Changing a nanobody against a Veillonella tRNA methyltransferase

The target is tRNA 5-hydroxyuridine methyltransferase from Veillonella.

Target sequence: MILNDILNEQRIYAMINDVPILRESEVHLFEELIGLYRPTSVLEVGTAIGYSALLMAPLLDEEEGHITSIELDDVRYEMAKYYINQSDYTDKITLLKGDASQVLTELTGEYDLVFLDGPKGQYLKQLELILPHVKEGGVILADNVLFRGYVRGDKEPPKRFKTIVKRLQEYLTYVENKELFNTTIYPMGDGMSVSVWKGHNK

Starting nanobody, numbered sequentially along the chain like the target: QVQLQESGGGLVQAGGSLRLSCAASGSINVILKMGWYRQAPGKQRELVAVIRIVSTQYADSVKGRFTISRDNAKNTVYLQMDSLRPEDTAVYYCNALIVNSVPQDYWGQGTQVTVSS

This is the structural model for those sequences.
Amino acid sequence: MILNDILNEQRIYAMINDVPILRESEVHLFEELIGLYRPTSVLEVGTAIGYSALLMAPLLDEEEGHITSIELDDVRYEMAKYYINQSDYTDKITLLKGDASQVLTELTGEYDLVFLDGPKGQYLKQLELILPHVKEGGVILADNVLFRGYVRGDKEPPKRFKTIVKRLQEYLTYVENKELFNTTIYPMGDGMSVSVWKGHNK
Amino acid sequence: QVQLQESGGGLVQAGGSLRLSCAASGSINVILKMGWYRQAPGKQRELVAVIRIVSTQYADSVKGRFTISRDNAKNTVYLQMDSLRPEDTAVYYCNALIVNSVPQDYWGQGTQVTVSS
């Protein structure tokens, strides 16, 4: 199938099955960011049905570009495998099924771009596991960091969101430490942070 | 269980038309694609036409003569076959790729199409 048809089918599937995928309002920004960095080795946490992985695939480094993507859910993993197999990018995308906490402890490679799109309350814990595998100057993207405006807004979140909002605030505090990162937060959708890793201290 | 039921096959003279139907029934969450394959005596089963949510595909040998369409409300796919030729003679099989938990292919039992000269 041609890529645009696959992406259209994924949007329809996600709408029918309430699968969280990258919002249309963020797609253009996401593509611009990936196209700017043209990464050679991407780690994605939260494959879902493979939508963002397929958005990234044509924008990687032409010769070395590769995506490793982690998904816990059996149905979402199988759908991601299905859609990627319909594409021309099967050899550029490796899907790993499993709990991110477990899979991240077993990483052996290095990455120049990381995309955090799994459970929002886990971003900081996942980042701490990932950082030893991030190249100096590597980029960390995190989706939904402003979460309905509760993370940086004036309004109190509902009780059911208080833990998630606190965890996102802790994540943003960590990546906004200028000793460790250069961070920009884009307000489109529910916010996307871009953090450039400075590497270890001297 | 998912079941596929074909209908509309038969005998027709060359240049004639037939319309095949295939209805999917049972427990169905999402139908990703439906389509038609055919198998002539002594030959392998081959793709005729497939309809996906956003696209269609035809074998080169049937382009311009066959039209696939879908009624989502009835979970039914149709194959309109016009300008039939003796070489279109085959058993026509309905196929559907359906997701209830994981993607699985389902096949009908087949319907005979015979085109006489």
């Amino acid at each position: 199938m041609i890529l645009n048809d696959i992406l259209n089918e994924q949007r329809i599937y996600a709408m029918i099955n309430d699968v969280p995928i990258l919002r249309e309002s963020e797609v253009h920004l996401f593509e611009e960011l990936i196209g700017l960095y043209r990464p050679t080795s991407v780690l994605e946490v939260g494959t879902a049905i493979g939508y963002s992985a397929l958005l990234m695939a044509p924008l990687l480094d032409e010769e070395e570009g590769h995506i490793t993507s982690i998904e816990l859910d059996d149905v979402r993993y199988e759908m991601a495998k299905y859609y990627i197999n319909q594409s021309d990018y099967t050899d550029k995308i490796t899907l790993l099924k499993g709990d991110a906490s477990q899979v991240l402890t077993e990483l052996t490679g290095e990455y120049d771009l990381v995309f955090l799109d799994g459970p929002k309350g886990q971003y900081l814990k996942q980042l701490e596991l990932i950082l030893p595998h991030v190249k100096e100057g590597g980029v960390i993207l995190a989706d939904n960091v402003l979460f309905r405006g509760y993370v940086r807004g004036d309004k109190e979140p509902p009780k059911r969101f208080k833990t998630i909002v606190k965890r996102l605030q802790e994540y943003l505090t960590y990546v906004e430490n200028k000793e460790l990162f250069n961070t920009t937060i884009y307000p489109m959708g529910d916010g996307m942070s871009v953090s450039v890793w400075k590497g270890h201290n001297k | 269980q998912v079941q596929l039921q074909e209908s509309g096959g038969g005998l027709v003279q060359a240049g004639g038309s037939l319309r095949l139907s295939c209805a999917a029934s049972g427990s169905i969450n999402v139908i990703l694609k439906m389509g038609w394959y055919r198998q002539a005596p002594g030959k392998q089963r081959e793709l005729v036409a497939v309809i996906r949510i956003v696209s269609t595909q035809y074998a080169d040998s049937v382009k311009g003569r066959f039209t696939i369409s879908r009624d989502n409300a009835k979970n039914t796919v149709y194959l309109q076959m016009d300008s039939l030729r003796p070489e279109d003679t085959a058993v026509y099989y309905c196929n559907a790729l359906i997701v209830n938990s994981v993607p699985q292919d389902y096949w009908g039992q087949g319907t005979q199409v015979t085109v006489s000269s």

All structures and binding effects here are model predictions, and experiments might show something different.

Round 1 makes two changes, Ser55Arg in the binder's CDR2 loop and Val102Asp in CDR3. This binder is predicted to bind less avidly than the starting design, the best design so far. Both changes add charge, but neither design settles into a reliable position on the target, so contacts cannot explain the result.

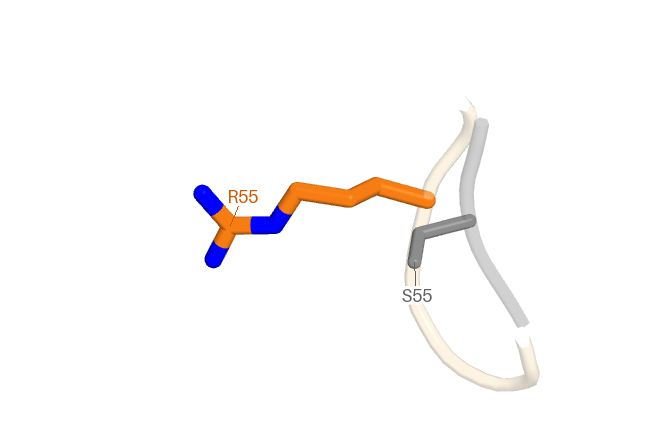
Ser55Arg, with the old binder overlaid on the new pose, the old side chain gray and the new one orange; no target residue (blue in the close-ups) is near enough to draw. Each close-up shows one of several predicted models, with close polar atoms joined by dashes; the text goes by what most predictions agree on, which may be fewer bonds.

In round 2 the change is Pro103Leu in CDR3, and predicted binding weakens. Leucine frees the backbone from proline's ring and offers a longer hydrophobic side chain, but the binder's placement remains uncertain.

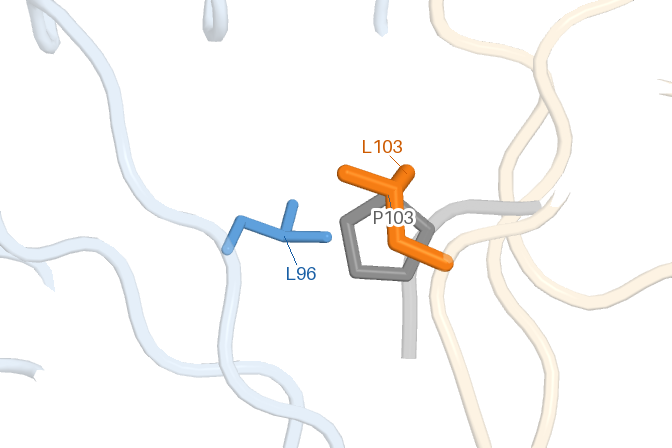
Pro103Leu near target Leu96, with the old binder overlaid on the new pose.

Round 3 pairs Leu32His in CDR1 with Ser101Ala in CDR3, and the modelled hold on the target is weaker. One position becomes more polar and the other loses a hydroxyl. With no trustworthy pose, neither can be singled out.

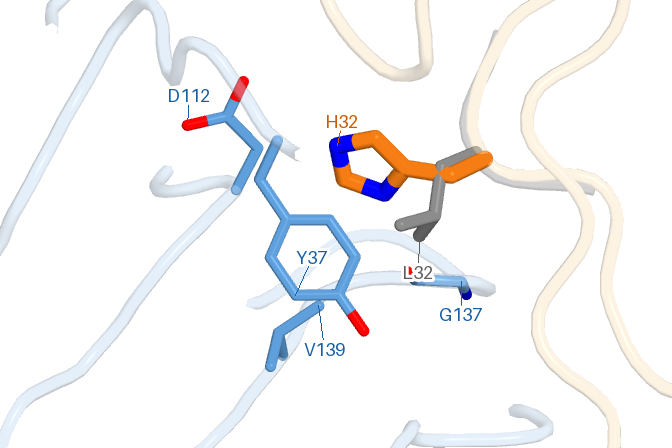
Leu32His near target Tyr37, Asp112, Gly137 and Val139, with the old binder overlaid on the new pose.

With Val54Ala in CDR2, the round 4 binder is expected to bind less avidly than the start. The side chain shrinks to a methyl group, and what it touches is uncertain both before and after.

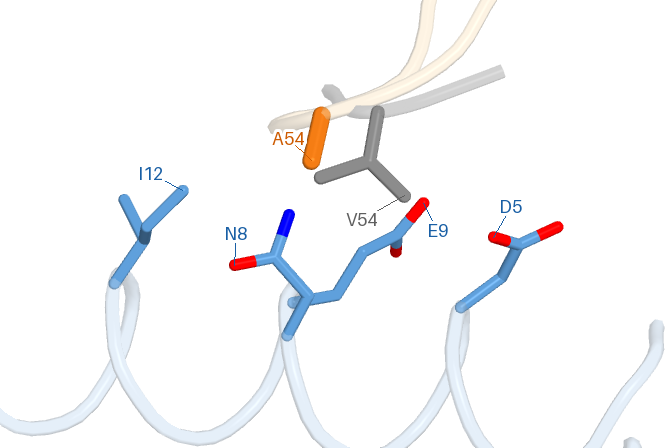
Val54Ala beside target Asp5, Asn8, Glu9 and Ile12.

Round 5 tries Val99Ile in CDR3, and the prediction is weakened binding. Isoleucine adds one carbon, but there is no well-defined interface against which to judge its fit.

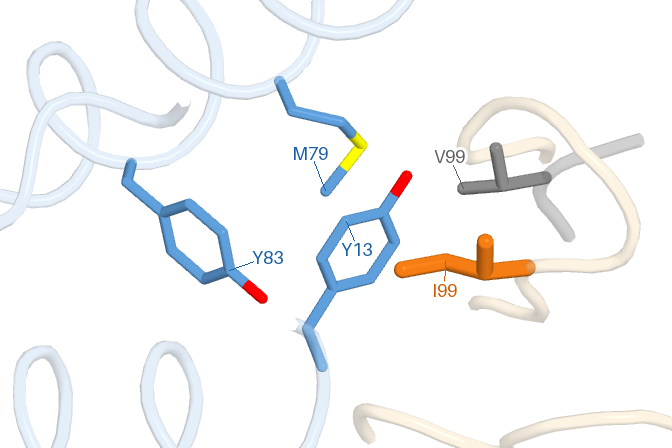
Val99Ile beside target Tyr13, Met79 and Tyr83.

In the Val54Phe variant of round 6, the computed hold is weaker than that of the start. A large aromatic ring in CDR2 leaves the binding position unresolved.

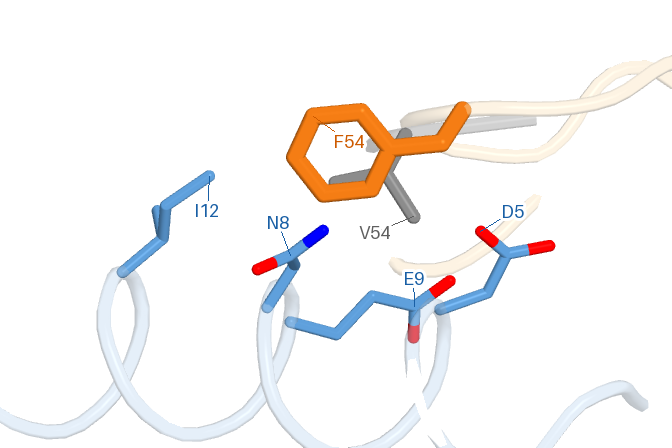
Val54Phe beside target Asp5, Asn8, Glu9 and Ile12.

The round 7 binder, with Val54Leu, is predicted to bind less avidly than the start, again without a dependable pose. Smaller and larger replacements have both lost here, so size alone offers no explanation. The starting design remains the best design so far.

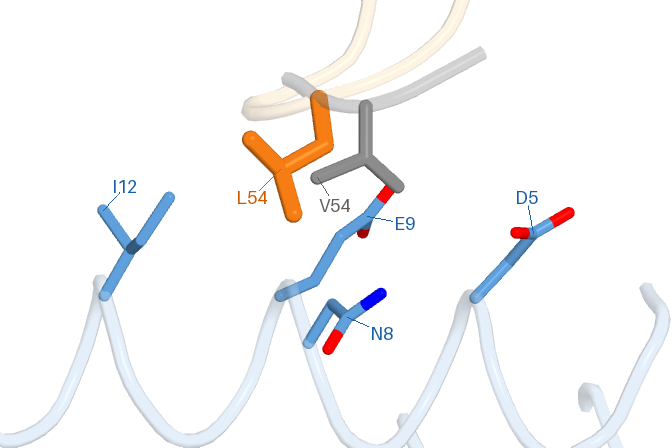
Val54Leu beside target Asp5, Asn8, Glu9 and Ile12.

Round 8 combines Lys33Glu in CDR1 with Pro103Leu, and predicted binding improves. The binder now has a defined pose. Its Glu33 hydrogen-bonds to target Tyr82 and rests against it, while its Leu103 lies against target Glu78 and Met79 on the same helix. A carboxylate is a good acceptor for a tyrosine hydroxyl, and leucine suits the nonpolar methionine. Since Pro103Leu alone lost in round 2, Glu33 appears to matter, though it may need the leucine as a partner. Both changes are carried forward.

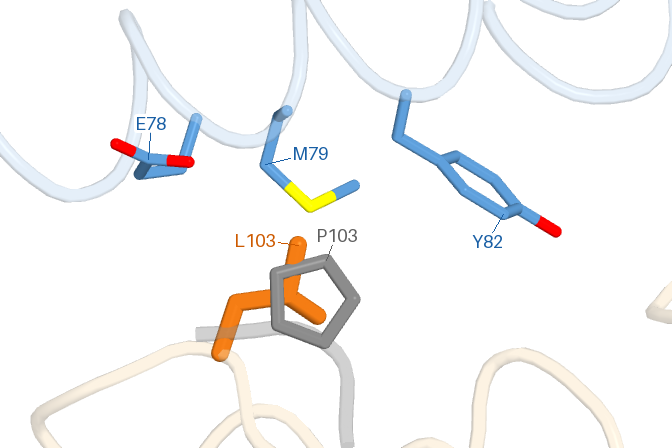
Pro103Leu beside target Glu78, Met79 and Tyr82.

Round 9 applies Val99Ile to this new design, and the modelled hold is stronger. Valine only grazed target Tyr13, Val75 and Met79, whereas isoleucine sits firmly against Val75, Glu78 and Met79. The binder's Leu103 gains a backbone hydrogen bond to target Glu78 but loses its packing with Met79, and binder Leu32 loses its packing with target Tyr13.

The extra carbon plausibly fills space along the helix. The same change lost in round 5, which suggests that it helps only once other residues have positioned the loop. Ile99 is kept.

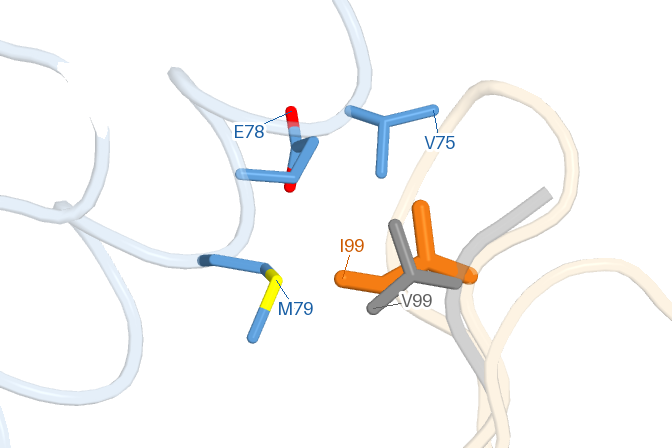
Val99Ile beside target Val75, Glu78 and Met79, with the old binder overlaid on the new pose.

With Val54Ala, the round 10 binder is expected to bind about as avidly as the best design so far. Alanine, like valine, makes a backbone hydrogen bond to target Glu9 and touches Glu9 and Ile12. In this pose, valine's two extra methyl groups seem to contribute little. The change is not adopted.

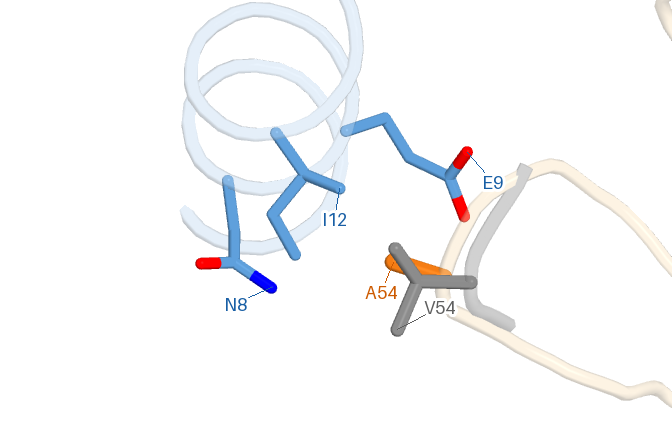
Val54Ala beside target Asn8, Glu9 and Ile12.

The change in round 11 is Glu33Pro, and predicted binding falls sharply. Proline still lies against target Tyr82 but cannot make glutamate's hydrogen bond to it. That loss is a likely cause, although proline may also distort the CDR1 backbone. Glu33 stays.

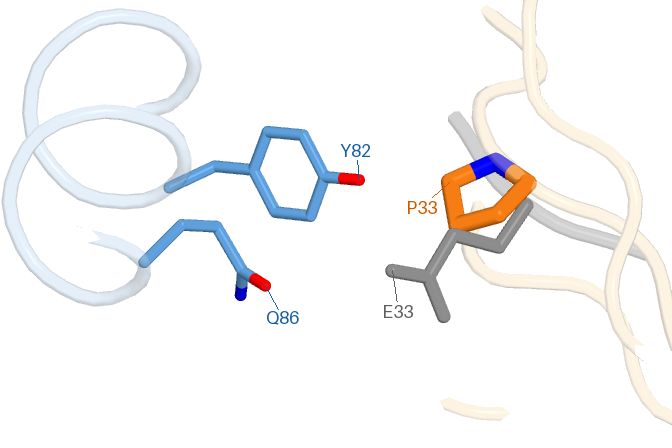
Glu33Pro beside target Tyr82 and Gln86.

In the Ser55Thr variant of round 12, the computed hold is essentially unchanged. Threonine keeps both of serine's hydrogen bonds to target Glu9, one from the backbone and one from the side chain. It adds packing against target Met1, Asp5 and Glu9, and binder Arg52 gains a hydrogen bond to target Tyr82. These additions bring no clear benefit, suggesting that the shared hydroxyl is the useful feature. Ser55 is retained.

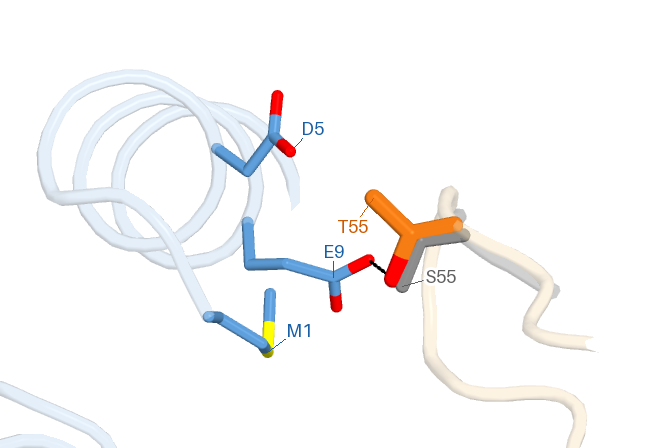
Ser55Thr beside target Met1, Asp5 and Glu9.

The round 13 binder, carrying Ser101Gly in CDR3, is predicted to bind more avidly than the best design so far. Serine only brushed target Asp74 and Glu78, and glycine just brushes Glu78. The larger differences are in the binder's CDR1, where Asn29 now meets target Val75 and Val30 meets Met79, while Leu32 gives up its contact with Met79. Glycine's flexibility may let the loops settle more closely, which would make the benefit indirect. Gly101 is carried forward.

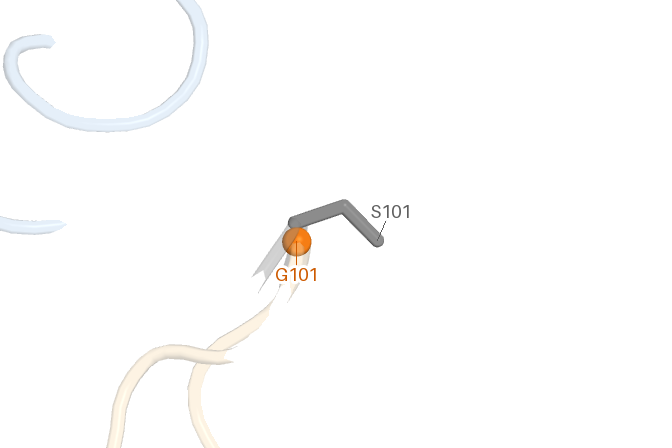
Ser101Gly, with no target residue near enough to draw.

Round 14 makes the CDR1 change Asn29Asp, and predicted binding is about level with the best design so far. The two side chains have similar shapes, and each rests against target Val75. That contact apparently tolerates the added charge without profiting from it, and Asn29 stays.

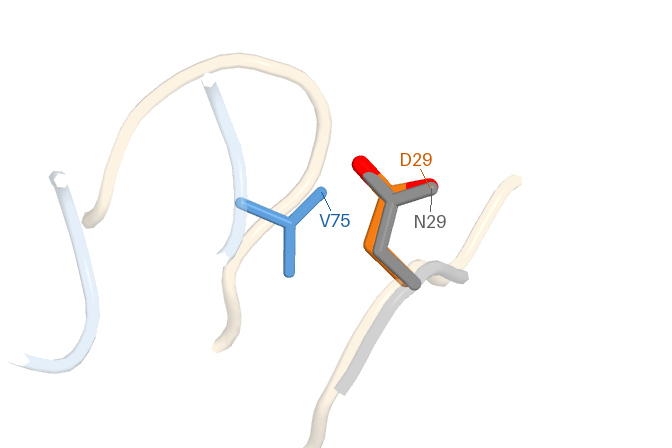
Asn29Asp beside target Val75.

Round 15 brings Val54Ala together with two CDR3 changes, Leu97Thr and Gln104Gly, and the modelled hold is stronger. Ala54 preserves valine's contacts with target Glu9 and Ile12, and Thr97 lies against target Tyr82 as leucine did. Position 104 has no lasting target contact either way. Elsewhere, binder Leu103 gains contact with target Lys81, and binder Ile99 loses contact with Val75.

Val54Ala alone was neutral in round 10, which hints at the CDR3 changes, perhaps through a reshaped loop. Neither is tested separately, however, and the contacts do not clearly explain the gain. All three changes are kept.

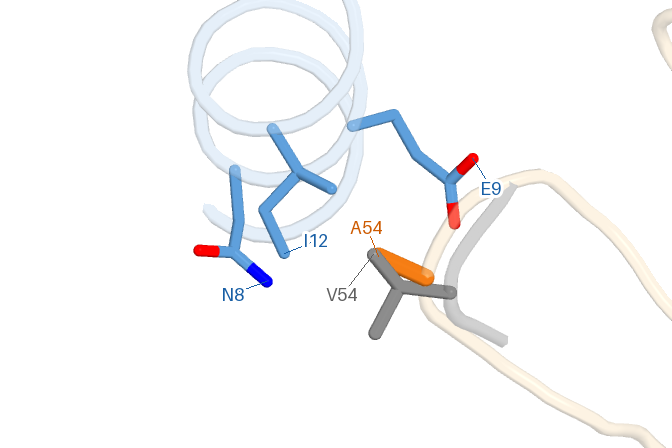
Val54Ala beside target Asn8, Glu9 and Ile12.

With Glu33Pro, Ala54Thr and Thr97Pro, the round 16 binder is expected to bind far less avidly than the best design so far. It adopts a different pose. Pro33 has no hydrogen bond to target Tyr82 and only skims it and Glu9. Thr54 hydrogen-bonds to target Asp5 in place of alanine's contacts with Glu9 and Ile12, while Pro97 still touches Tyr82. Glu33Pro was very costly alone in round 11 and could account for much of the loss, but the other two may contribute. None is kept.

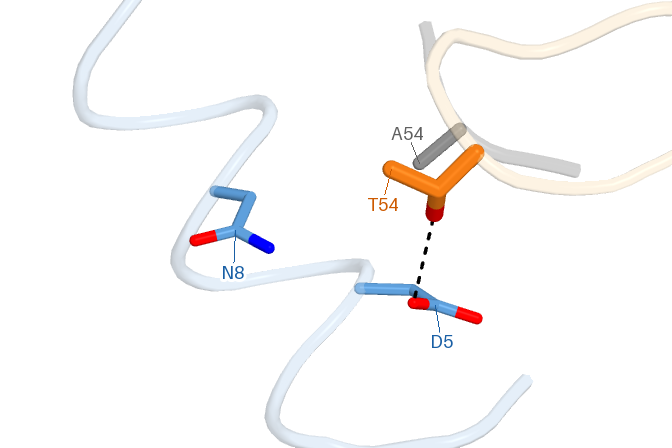
Ala54Thr near target Asp5 and Asn8, with the old binder overlaid on the new pose.

In round 17 the change is Ser55Asp, and predicted binding weakens. The backbone hydrogen bond to target Glu9 survives, but the side-chain one disappears. Serine and threonine can both donate a hydrogen bond to that carboxylate, whereas a charged aspartate cannot and probably repels it. Ser55 stays.

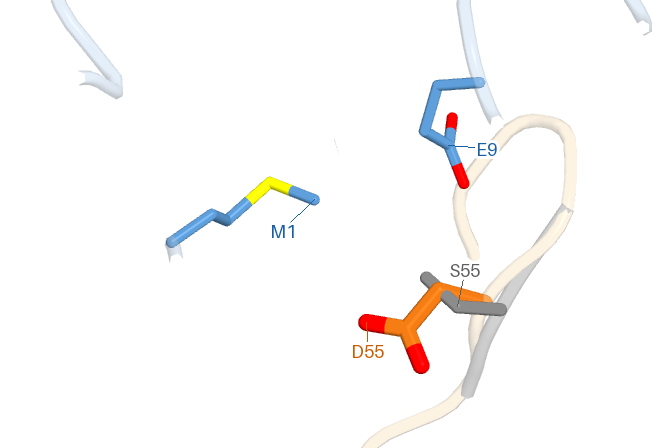
Ser55Asp beside target Met1 and Glu9.

The best design overall is that of round 15, with Lys33Glu, Val54Ala, Leu97Thr, Val99Ile, Ser101Gly, Pro103Leu and Gln104Gly. It is predicted to bind far better than the start, and its interface is modelled with confidence.

Final sequence: QVQLQESGGGLVQAGGSLRLSCAASGSINVILEMGWYRQAPGKQRELVAVIRIASTQYADSVKGRFTISRDNAKNTVYLQMDSLRPEDTAVYYCNATIINGVLGDYWGQGTQVTVSS

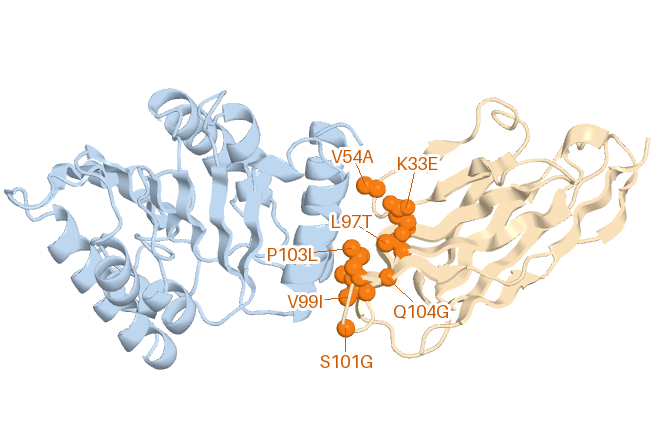
The whole final complex, with the target pale blue, the binder pale orange and the side chains that differ from the start as orange spheres.

The predictions favor a binder that engages two helical stretches of the target. At the first, around target Glu9, Ile12 and Tyr13, the backbone of binder residues 53 to 55 hydrogen-bonds to Glu9. Position 55 does best with a small hydroxyl side chain, serine or threonine, and alanine or valine suffices at 54. Binder Ile53 covers Ile12 and Tyr13, and Arg52 rests against target Met1.

At the second, from target Val75 to Tyr82, the predictions favor glutamate at binder position 33 to hydrogen-bond with Tyr82, with Leu32 and Thr97 packed against the same residue. Hydrophobic side chains do much of the rest: binder Ile99 against Glu78 and Met79, Val30 against Met79 and Tyr13, and Leu103 against Glu78, Lys81 and Tyr82, with a backbone hydrogen bond to Glu78. Glycine is favored at 101, and position 29 accepts asparagine or aspartate beside target Val75.

The predictions argue against proline at binder position 33 and against aspartate at 55, facing target Glu9. They also caution against judging a change before the binder has a settled pose, since Ile99 and Leu103 each lose alone in the starting design yet belong to the best one.